A binder for this site has to cover a patch of small hydrophobic side chains on a helix while accommodating the arginines and glutamates around it. Beside the helix, a loop offers larger nonpolar groups, more charges and backbone atoms available for hydrogen bonding. The target is a DUF2799 domain-containing protein from Gammaproteobacteria.

Target sequence: MLRKTNFREGWRIAGLLLAASIAGGCATMSESECINADWREVGRNDGLEGKRQTQLARHYDACIKYGITPDRDEYMAGREAGLNVYCTQDSGYWEGRNGVGYQRVCPASSEPAFLTGYRAGQSVYDAIENIRSVRGQMDSAKARIDSLEDEIRKLESPDDESDTEEKKPAGNIEDRRREIGRIEDELDSLRVLRALAVVEYTRAIEIANNLGYPEEFRLDEIL

Starting minibinder, 65 residues: MSLKEALKDFGRKYGLDDPDDFDDLDDSSAFSAMNSLISDAQRNGHLEGAREKFEQFLIEYLAKQ

The predicted pose of the binder on its target:
């Protein structure tokens, strides 16, 4: 995944361009990075991003082909320092708010603070995604109705009459009208689900605001 | 009826809005303004069950959209 659709508004903001990380068969470090590595700083950056210790194995795999072996003690010391910054309520909020999974890396002394923020942020993220999901289902249902209405119009045309072994045009039209009725019932249910999702969104925003995180209602993007 | 107009009606029903405050707002801004009014009314006891009333309004309005 290179793009997070929940941050897209259809506009481009001039700003820092960050290359998205590529998962799977991609090396975590280039040859130049391996040769010049400060393993404490590599560890610190991984800790700041809340990465598990197993990230070191990925660095090993990336660098061993160049004859470079990570300094484990320096890496782990750096990672611990980075985790001290990562394992905070504020970091937790923005991780959850951005839909980033928590890798269970925080020690027991700081994990409660991280999770307090993480749960609040995640609730906002999930509420927005749920509304978008219901909206997508409603859009699909409406498109299906439009398609069925087009089919009915074709069946009412003299050019669409069929020979003797097919259903009467009125019977085929009635099947499609019955399907439209089923989809309209589905839309009624989806409208209720959307309403409940918007209620959950308002509750998530209130929790975030009460913890000190300003969140704006973006209903014009969601409804 | 637009969300903004429905919010103005809701606010008038419970004495929560000044119609002039909403005239220049879009739906999202009107929603945010009403949500703030509801939070204040709940906190200060100005309207009993303010949050629940607002949530019921949202369910009723959005179920028809």
């Amino acid at each position: 995944m290179l793009r997070k659709t929940n941050f897209r508004e259809g506009w481009r903001i001039a700003g820092l361009l960050l290359a998205a990380s590529i998962a799977g068969g991609c090396a975590t470090m280039s040859e130049s990075e391996c040769i010049n590595a400060d393993w404490r700083e590599v560890g610190r950056n991984d800790g700041l991003e809340g990465k598990r210790q197993t990230q070191l194995a990925r660095h090993y795999d990336a660098c061993i082909k160049y004859g470079i072996t990570p300094d484990r003690d320096e890496y782990m010391a750096g990672r611990e320092a980075g985790l001290n910054v990562y394992c905070t309520q504020d970091s937790g909020y923005w991780e959850g708010r951005n839909g980033v999974g928590y890798q269970r890396v925080c020690p027991a002394s700081s994990e409660p603070a991280f999770l307090t923020g993480y749960r609040a942020g995640q609730s906002v993220y999930d509420a927005i995604e749920n509304i978008r999901s219901v909206r997508g289902q409603m859009d699909s249902a409406k498109a299906r109705i439009d398609s069925l209405e087009d089919e009915i119009r074709k069946l009412e045309s003299p050019d669409d009459e069929s020979d003797t072994e097919e259903k009467k045009p009125a019977g085929n039209i009635e099947d499609r009208r019955r399907e439209i009725g089923r989809i309209e019932d589905e839309l009624d249910s989806l409208r209720v689900l959307r309403a409940l999702a918007v209620v959950e969104y308002t509750r998530a925003i209130e929790i975030a605001n009460n913890l000190g995180y300003p969140e704006e209602f973006r209903l014009d993007e969601i409804l | 009826m637009s969300l903004k107009e429905a919010l103005k009606d809701f606010g008038r029903k419970y004495g929560l809005d000044d119609p002039d405050d909403f005239d220049d707002l879009d739906d999202s801004s009107a929603f945010s303004a009403m949500n703030s009014l509801i939070s204040d009314a709940q906190r200060n006891g100005h309207l009993e069950g303010a949050r629940e009333k607002f949530e019921q309004f949202l369910i009723e309005y959005l179920a028809k959209q």

Every structure and outcome here comes from computation, with nothing measured in an experiment.

At the start, the binder's fourth helix lays Leu58, Ile59 and Leu62 against the target helix, while its Arg51 and Glu55 form salt bridges with target Glu206 and Arg203, respectively. From the binder's third helix, Ser28 and Phe31 reach the target loop. Each mutant is compared with the baseline, the best design up to that point, and all substitutions are in the binder.

## Mutant 1: positions 28 and 32

With Ser28→Asp and Ser32→Asp, predicted affinity falls. Ser28 hydrogen-bonds to target Asp220 and to the backbone of Leu219. Asp28 keeps the Leu219 bond but puts a negative charge beside Asp220, while Asp32 gains a bond to the backbone of target Phe217. Binder Phe31 and Asn35 also lose some packing against the loop. Repulsion between the carboxylates is a plausible cause, though the substitutions are not tested separately. The baseline stays.

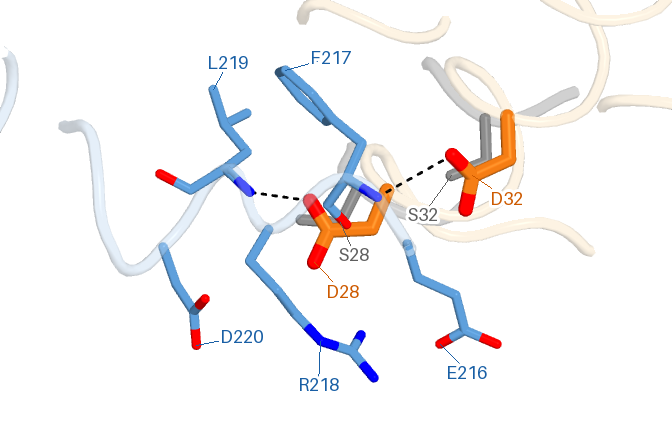
Ser28→Asp and Ser32→Asp near target Phe217, Leu219 and Asp220, with old side chains in gray, new ones in orange and target residues in blue. Dashes in these pictures mark polar contacts in a single prediction; the discussion ignores those that don't recur across predictions.

## Mutant 2: positions 55, 58 and 63

Glu55→Lys, Leu58→Lys and Ala63→Gly make predicted affinity fall sharply, and are discarded. No reliable binding arrangement emerges, so any explanation rests on the old contacts. Lys55 would face target Arg203 with a like charge, and Lys58 would bring a charge to nonpolar target Val199. Glycine also tends to destabilize helices.

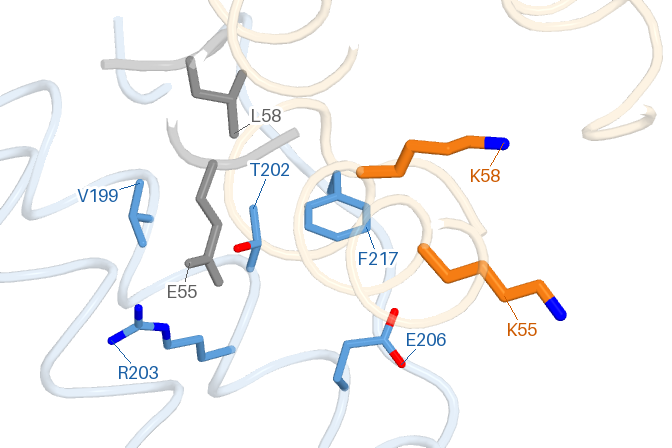
Glu55→Lys and Leu58→Lys, overlaid on the baseline pose near target Val199 and Arg203.

## Mutant 3: positions 28 and 62

Pairing Ser28→Asp with Leu62→Val brings a large fall in predicted affinity. The binder can no longer be placed with confidence. Asp28 may again repel target Asp220, and valine shortens a side chain that rests on target Ala195 and Val198, but their shares of the loss are unknown. The starting design remains the baseline.

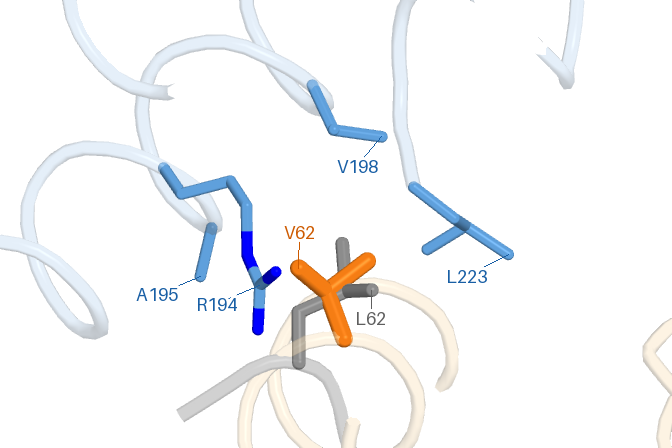
Leu62→Val beside target Arg194, Ala195 and Val198.

## Mutant 4: positions 51, 58 and 62

After Arg51→Ile, Leu58→Phe and Leu62→Met, predicted affinity falls steeply. The modelled complex is too uncertain to show new contacts. Isoleucine cannot keep the salt bridge to target Glu206, and the leucine replacements, although hydrophobic, may be the wrong shapes for target Ala195, Val198 and Val199. None is retained.

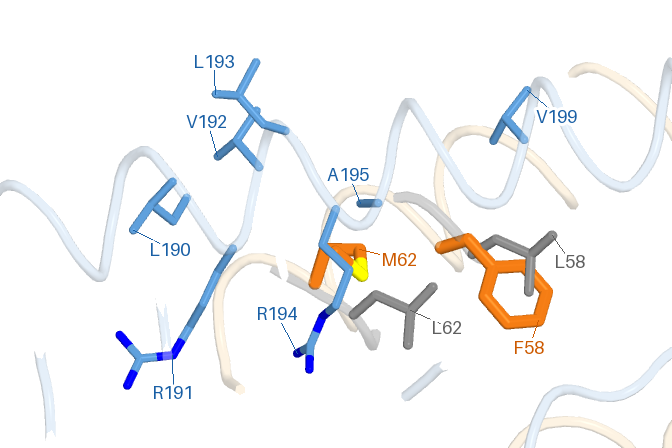
Leu62→Met and Leu58→Phe, superimposed on the baseline pose near target Arg194, Ala195 and Val199.

## Mutant 5: positions 51 and 58

Arg51→Lys with Leu58→Pro sends predicted affinity far down, leaving no dependable pose and an unchanged baseline. Lysine preserves the charge facing target Glu206, though with different geometry. Proline lacks the backbone NH that a helix uses for hydrogen bonding, so it may distort the segment lying against target Val199.

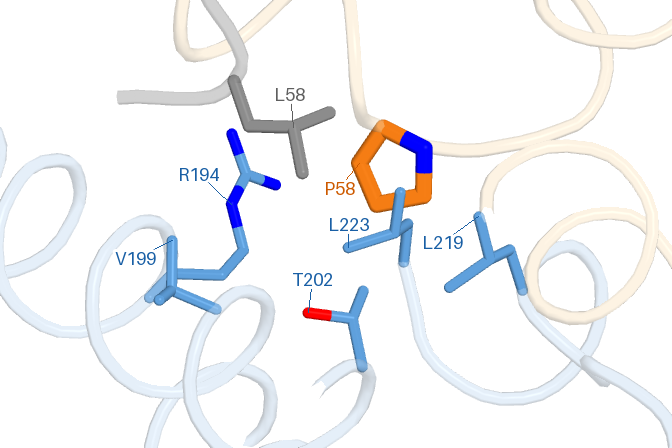
Leu58→Pro, placed on the baseline pose near target Val199 and Thr202.

## Mutant 6: positions 32, 62 and 63

With Ser32→Asp, Leu62→Val and Ala63→Ile, predicted affinity rises. Ala63 only grazes the target, whereas Ile63 settles against its Val192 and Ala195. Val62 keeps the leucine's contacts and adds packing against target Arg194. Asp32 bonds to the backbone of target Phe217, despite lying near the negative Glu216.

These gains seem to outweigh some packing lost by binder Phe31, Asn35 and Ile59, though no single substitution can take the credit. All three enter the baseline. Asp32 and Val62 both appear in earlier losing mutants, which shows why a failed combination need not rule out its parts.

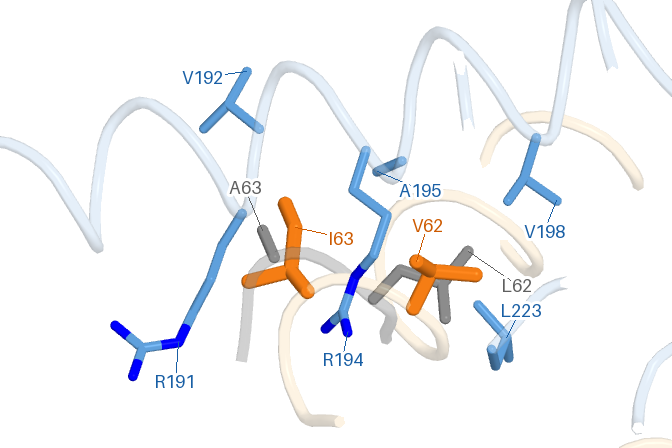
Leu62→Val and Ala63→Ile with target Val192, Arg194, Ala195 and Val198.

## Mutant 7: position 62

Val62→Trp causes a large fall in predicted affinity. Tryptophan still touches target Ala195 and Val198, but the binder shifts. Its Ser28 and Asp32 lose their bonds to the backbone of target Phe217, and its Asn35 lets go of target Glu206. New loop contacts from binder Asp27 evidently do not compensate. The ring is probably too bulky here, and valine stays.

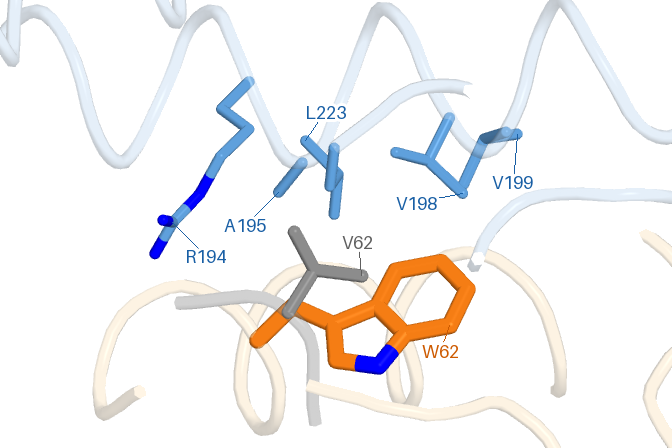
Val62→Trp next to target Arg194, Ala195 and Val198.

## Mutant 8: position 31

On Phe31→Val, predicted affinity falls heavily, and no trustworthy complex is found. Phe31 spans Thr202 on the target helix and Phe217 on the target loop. Valine is also nonpolar, but probably lacks the reach and flat surface to meet both. Phenylalanine is kept.

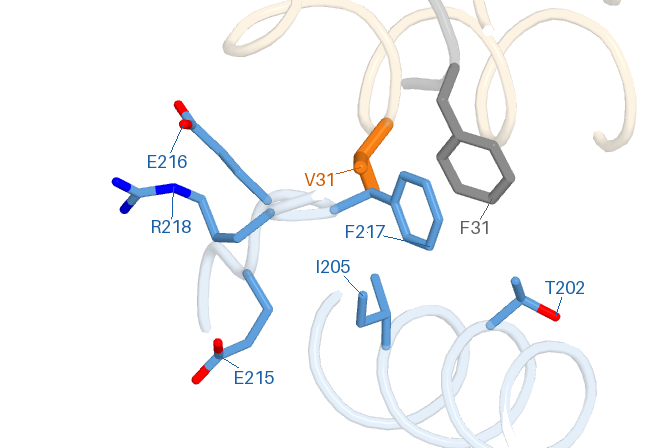
Phe31→Val, overlaid on the baseline pose among target Thr202, Ile205 and Phe217.

## Mutant 9: position 35

Asn35→Gln makes predicted affinity rise. Longer by a methylene, the amide trades its hydrogen bond with target Glu206 for one with the backbone of target Thr202. Binder Asp32 and Ser39 lose hydrogen bonds as well, so the contacts do not readily explain the gain. Gln35 joins the baseline.

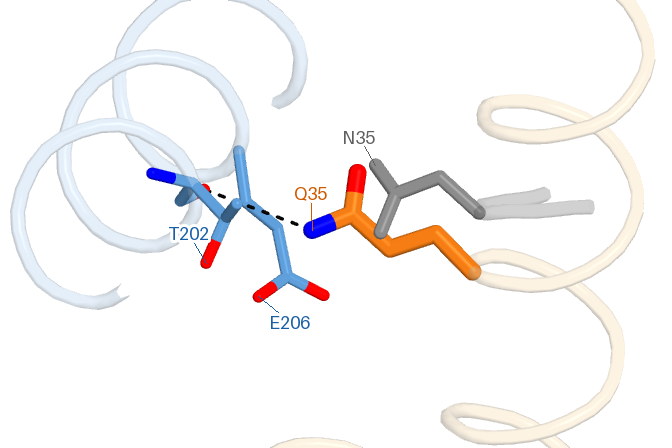
Asn35→Gln with target Thr202 and Glu206.

## Mutant 10: position 55

Glu55→Asp leaves predicted affinity about level. The shorter acid still lies against target Val199 and pairs with Arg203, suggesting that either length serves when the charge is preserved. The baseline keeps Glu55.

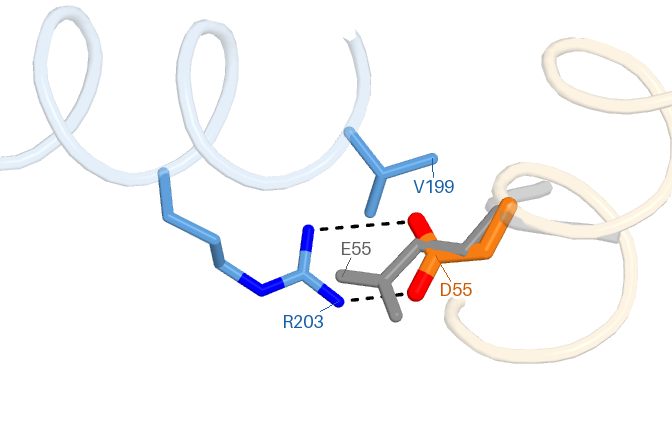
Glu55→Asp facing target Val199 and Arg203.

## Mutant 11: position 59

With Ile59→Met, predicted affinity falls. Both side chains contact target Ala195, Leu196 and Val199 in this comparison, and binder Ser39 even regains its bond to target Glu206, so the contacts leave the loss unexplained. Flexible methionine may cost more to hold in place than branched isoleucine, which is retained.

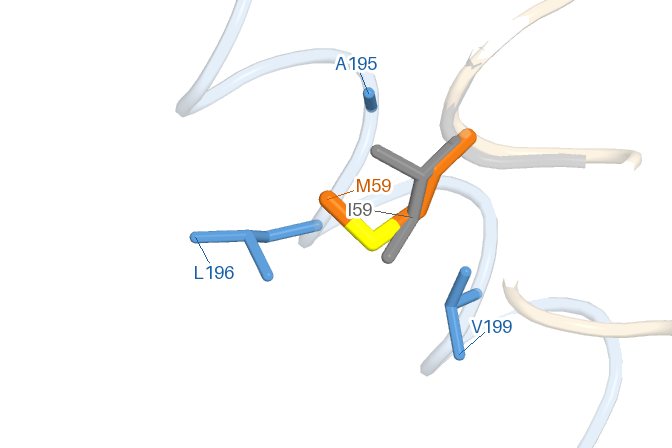
Ile59→Met against target Ala195, Leu196 and Val199.

## Mutant 12: positions 55 and 63

Combining Glu55→Asp and Ile63→Asp makes predicted affinity fall sharply. Asp55 preserves the glutamate's contacts and is neutral by itself, which points to position 63. There, aspartate gives up the packing against target Val192 and Ala195 and merely brushes Arg191 and Arg194. Nearby opposite charges appear to be a poor exchange for hydrophobic contact. The baseline stands.

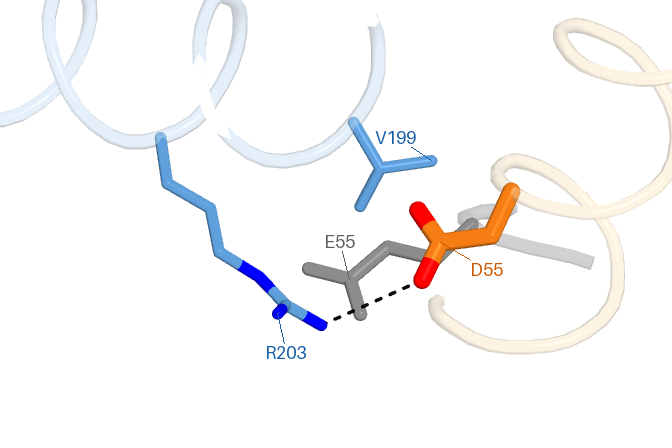
The Glu55→Asp substitution of this pair, beside target Val199 and Arg203.

## Mutant 13: positions 44 and 61

Asn44→Asp and Tyr61→Trp together bring a rise in predicted affinity. Tyr61 hardly reaches target Leu219, while the larger indole lies against both Leu219 and Leu223. Binder Ser28 and Asp32 also gain bonds to the target loop's backbone. Position 44 makes no lasting target contact in either form, so tryptophan is the likelier contributor, although it is not tested alone. Both substitutions are carried forward.

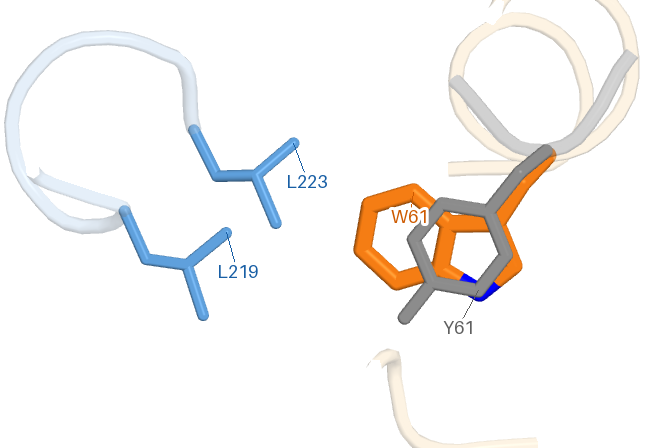
Tyr61→Trp alongside target Leu219 and Leu223.

## Mutant 14: positions 32 and 63

After Asp32→Ala and Ile63→Met, predicted affinity is essentially unchanged. Ala32 loses the bond to the backbone of target Phe217, and binder Ser28 loses its bond to target Leu219. Met63 still covers target Val192 and Ala195 and extends to Arg191, while binder Ser28 and Leu58 pick up packing. The gains and losses may cancel. Neither substitution is adopted.

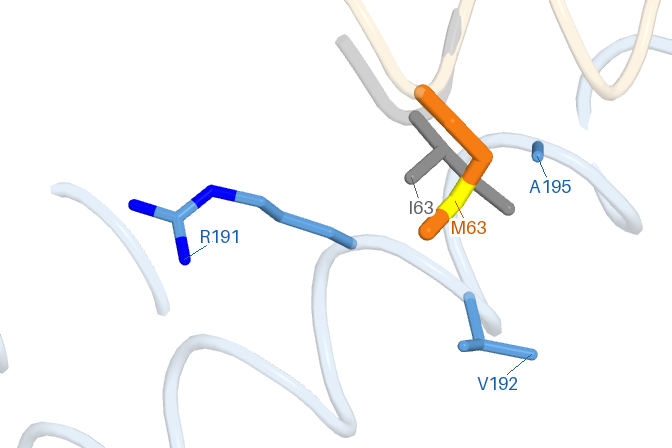
Ile63→Met near target Arg191, Val192 and Ala195.

## Mutant 15: positions 55, 63 and 65

Glu55→Ala, Ile63→Val and Gln65→Met produce a steep fall in predicted affinity, with the binder's placement left uncertain. Alanine cannot pair with target Arg203, a plausible cost given that aspartate is tolerated. Valine also offers less surface to target Val192 and Ala195, and methionine replaces a residue that touches target Leu223. The mutant is set aside.

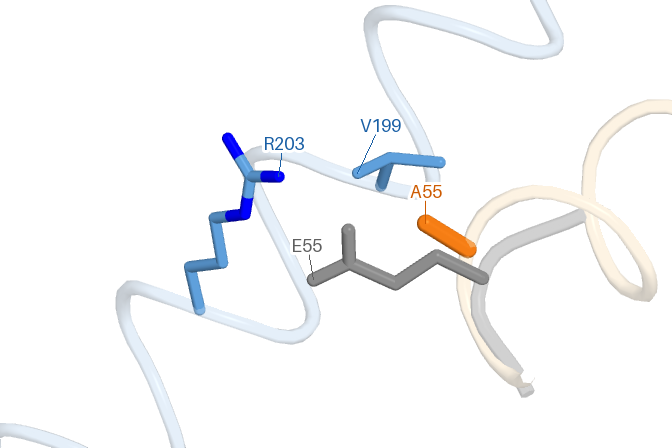
Glu55→Ala opposite target Val199 and Arg203.

## Mutant 16: positions 58, 62 and 63

With Leu58→Lys, Val62→Trp and Ile63→Val, predicted affinity falls far below the baseline, which stays in place. There is no reliable pose to inspect. Trp62 is already costly alone in an earlier baseline, and Lys58 may add to the damage by putting a charge where leucine now meets target Val198.

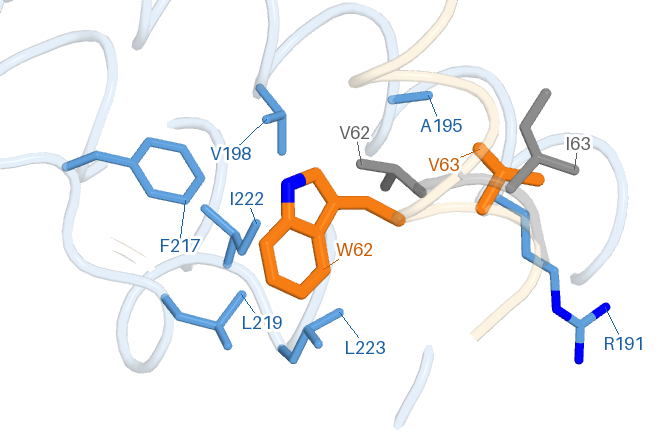
Val62→Trp and Ile63→Val, superimposed on the baseline pose near target Arg191, Ala195 and Val198.

## What the predictions favor

The best design carries Ser32→Asp, Asn35→Gln, Asn44→Asp, Tyr61→Trp, Leu62→Val and Ala63→Ile. Its predicted affinity is far above that of the start, and its interface is modelled with confidence.

Final sequence: MSLKEALKDFGRKYGLDDPDDFDDLDDSSAFDAMQSLISDAQRDGHLEGAREKFEQFLIEWVIKQ

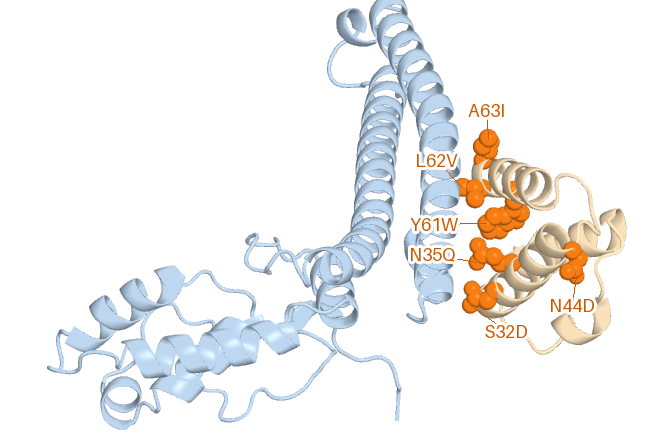
The final complex, with the target in pale blue, the binder in pale orange and side chains that differ from the start as orange spheres.

The predictions favor a binder that meets the target helix, from Val192 to Val199, with aliphatic side chains: leucine at 58, isoleucine at 59, compact valine at 62, and isoleucine or perhaps methionine at 63. Aromatic rings suit the positions that reach the target loop, with Phe31 against target Thr202 and Phe217, and Trp61 against target Leu219 and Leu223.

Around this core, they favor an acid at binder position 55 for target Arg203, and glutamine at 35 for the backbone of target Thr202. The best design also keeps Arg51 paired with target Glu206 and Ser28 bonded to the loop backbone, though neither is varied alone.

The clearest things to avoid are tryptophan at 62, a small replacement such as valine at 31, aspartate at 63 and, less severely, methionine at 59. Combined substitutions also argue against an acid at 28, lysine or proline at 58, and removing the negative charge at 55.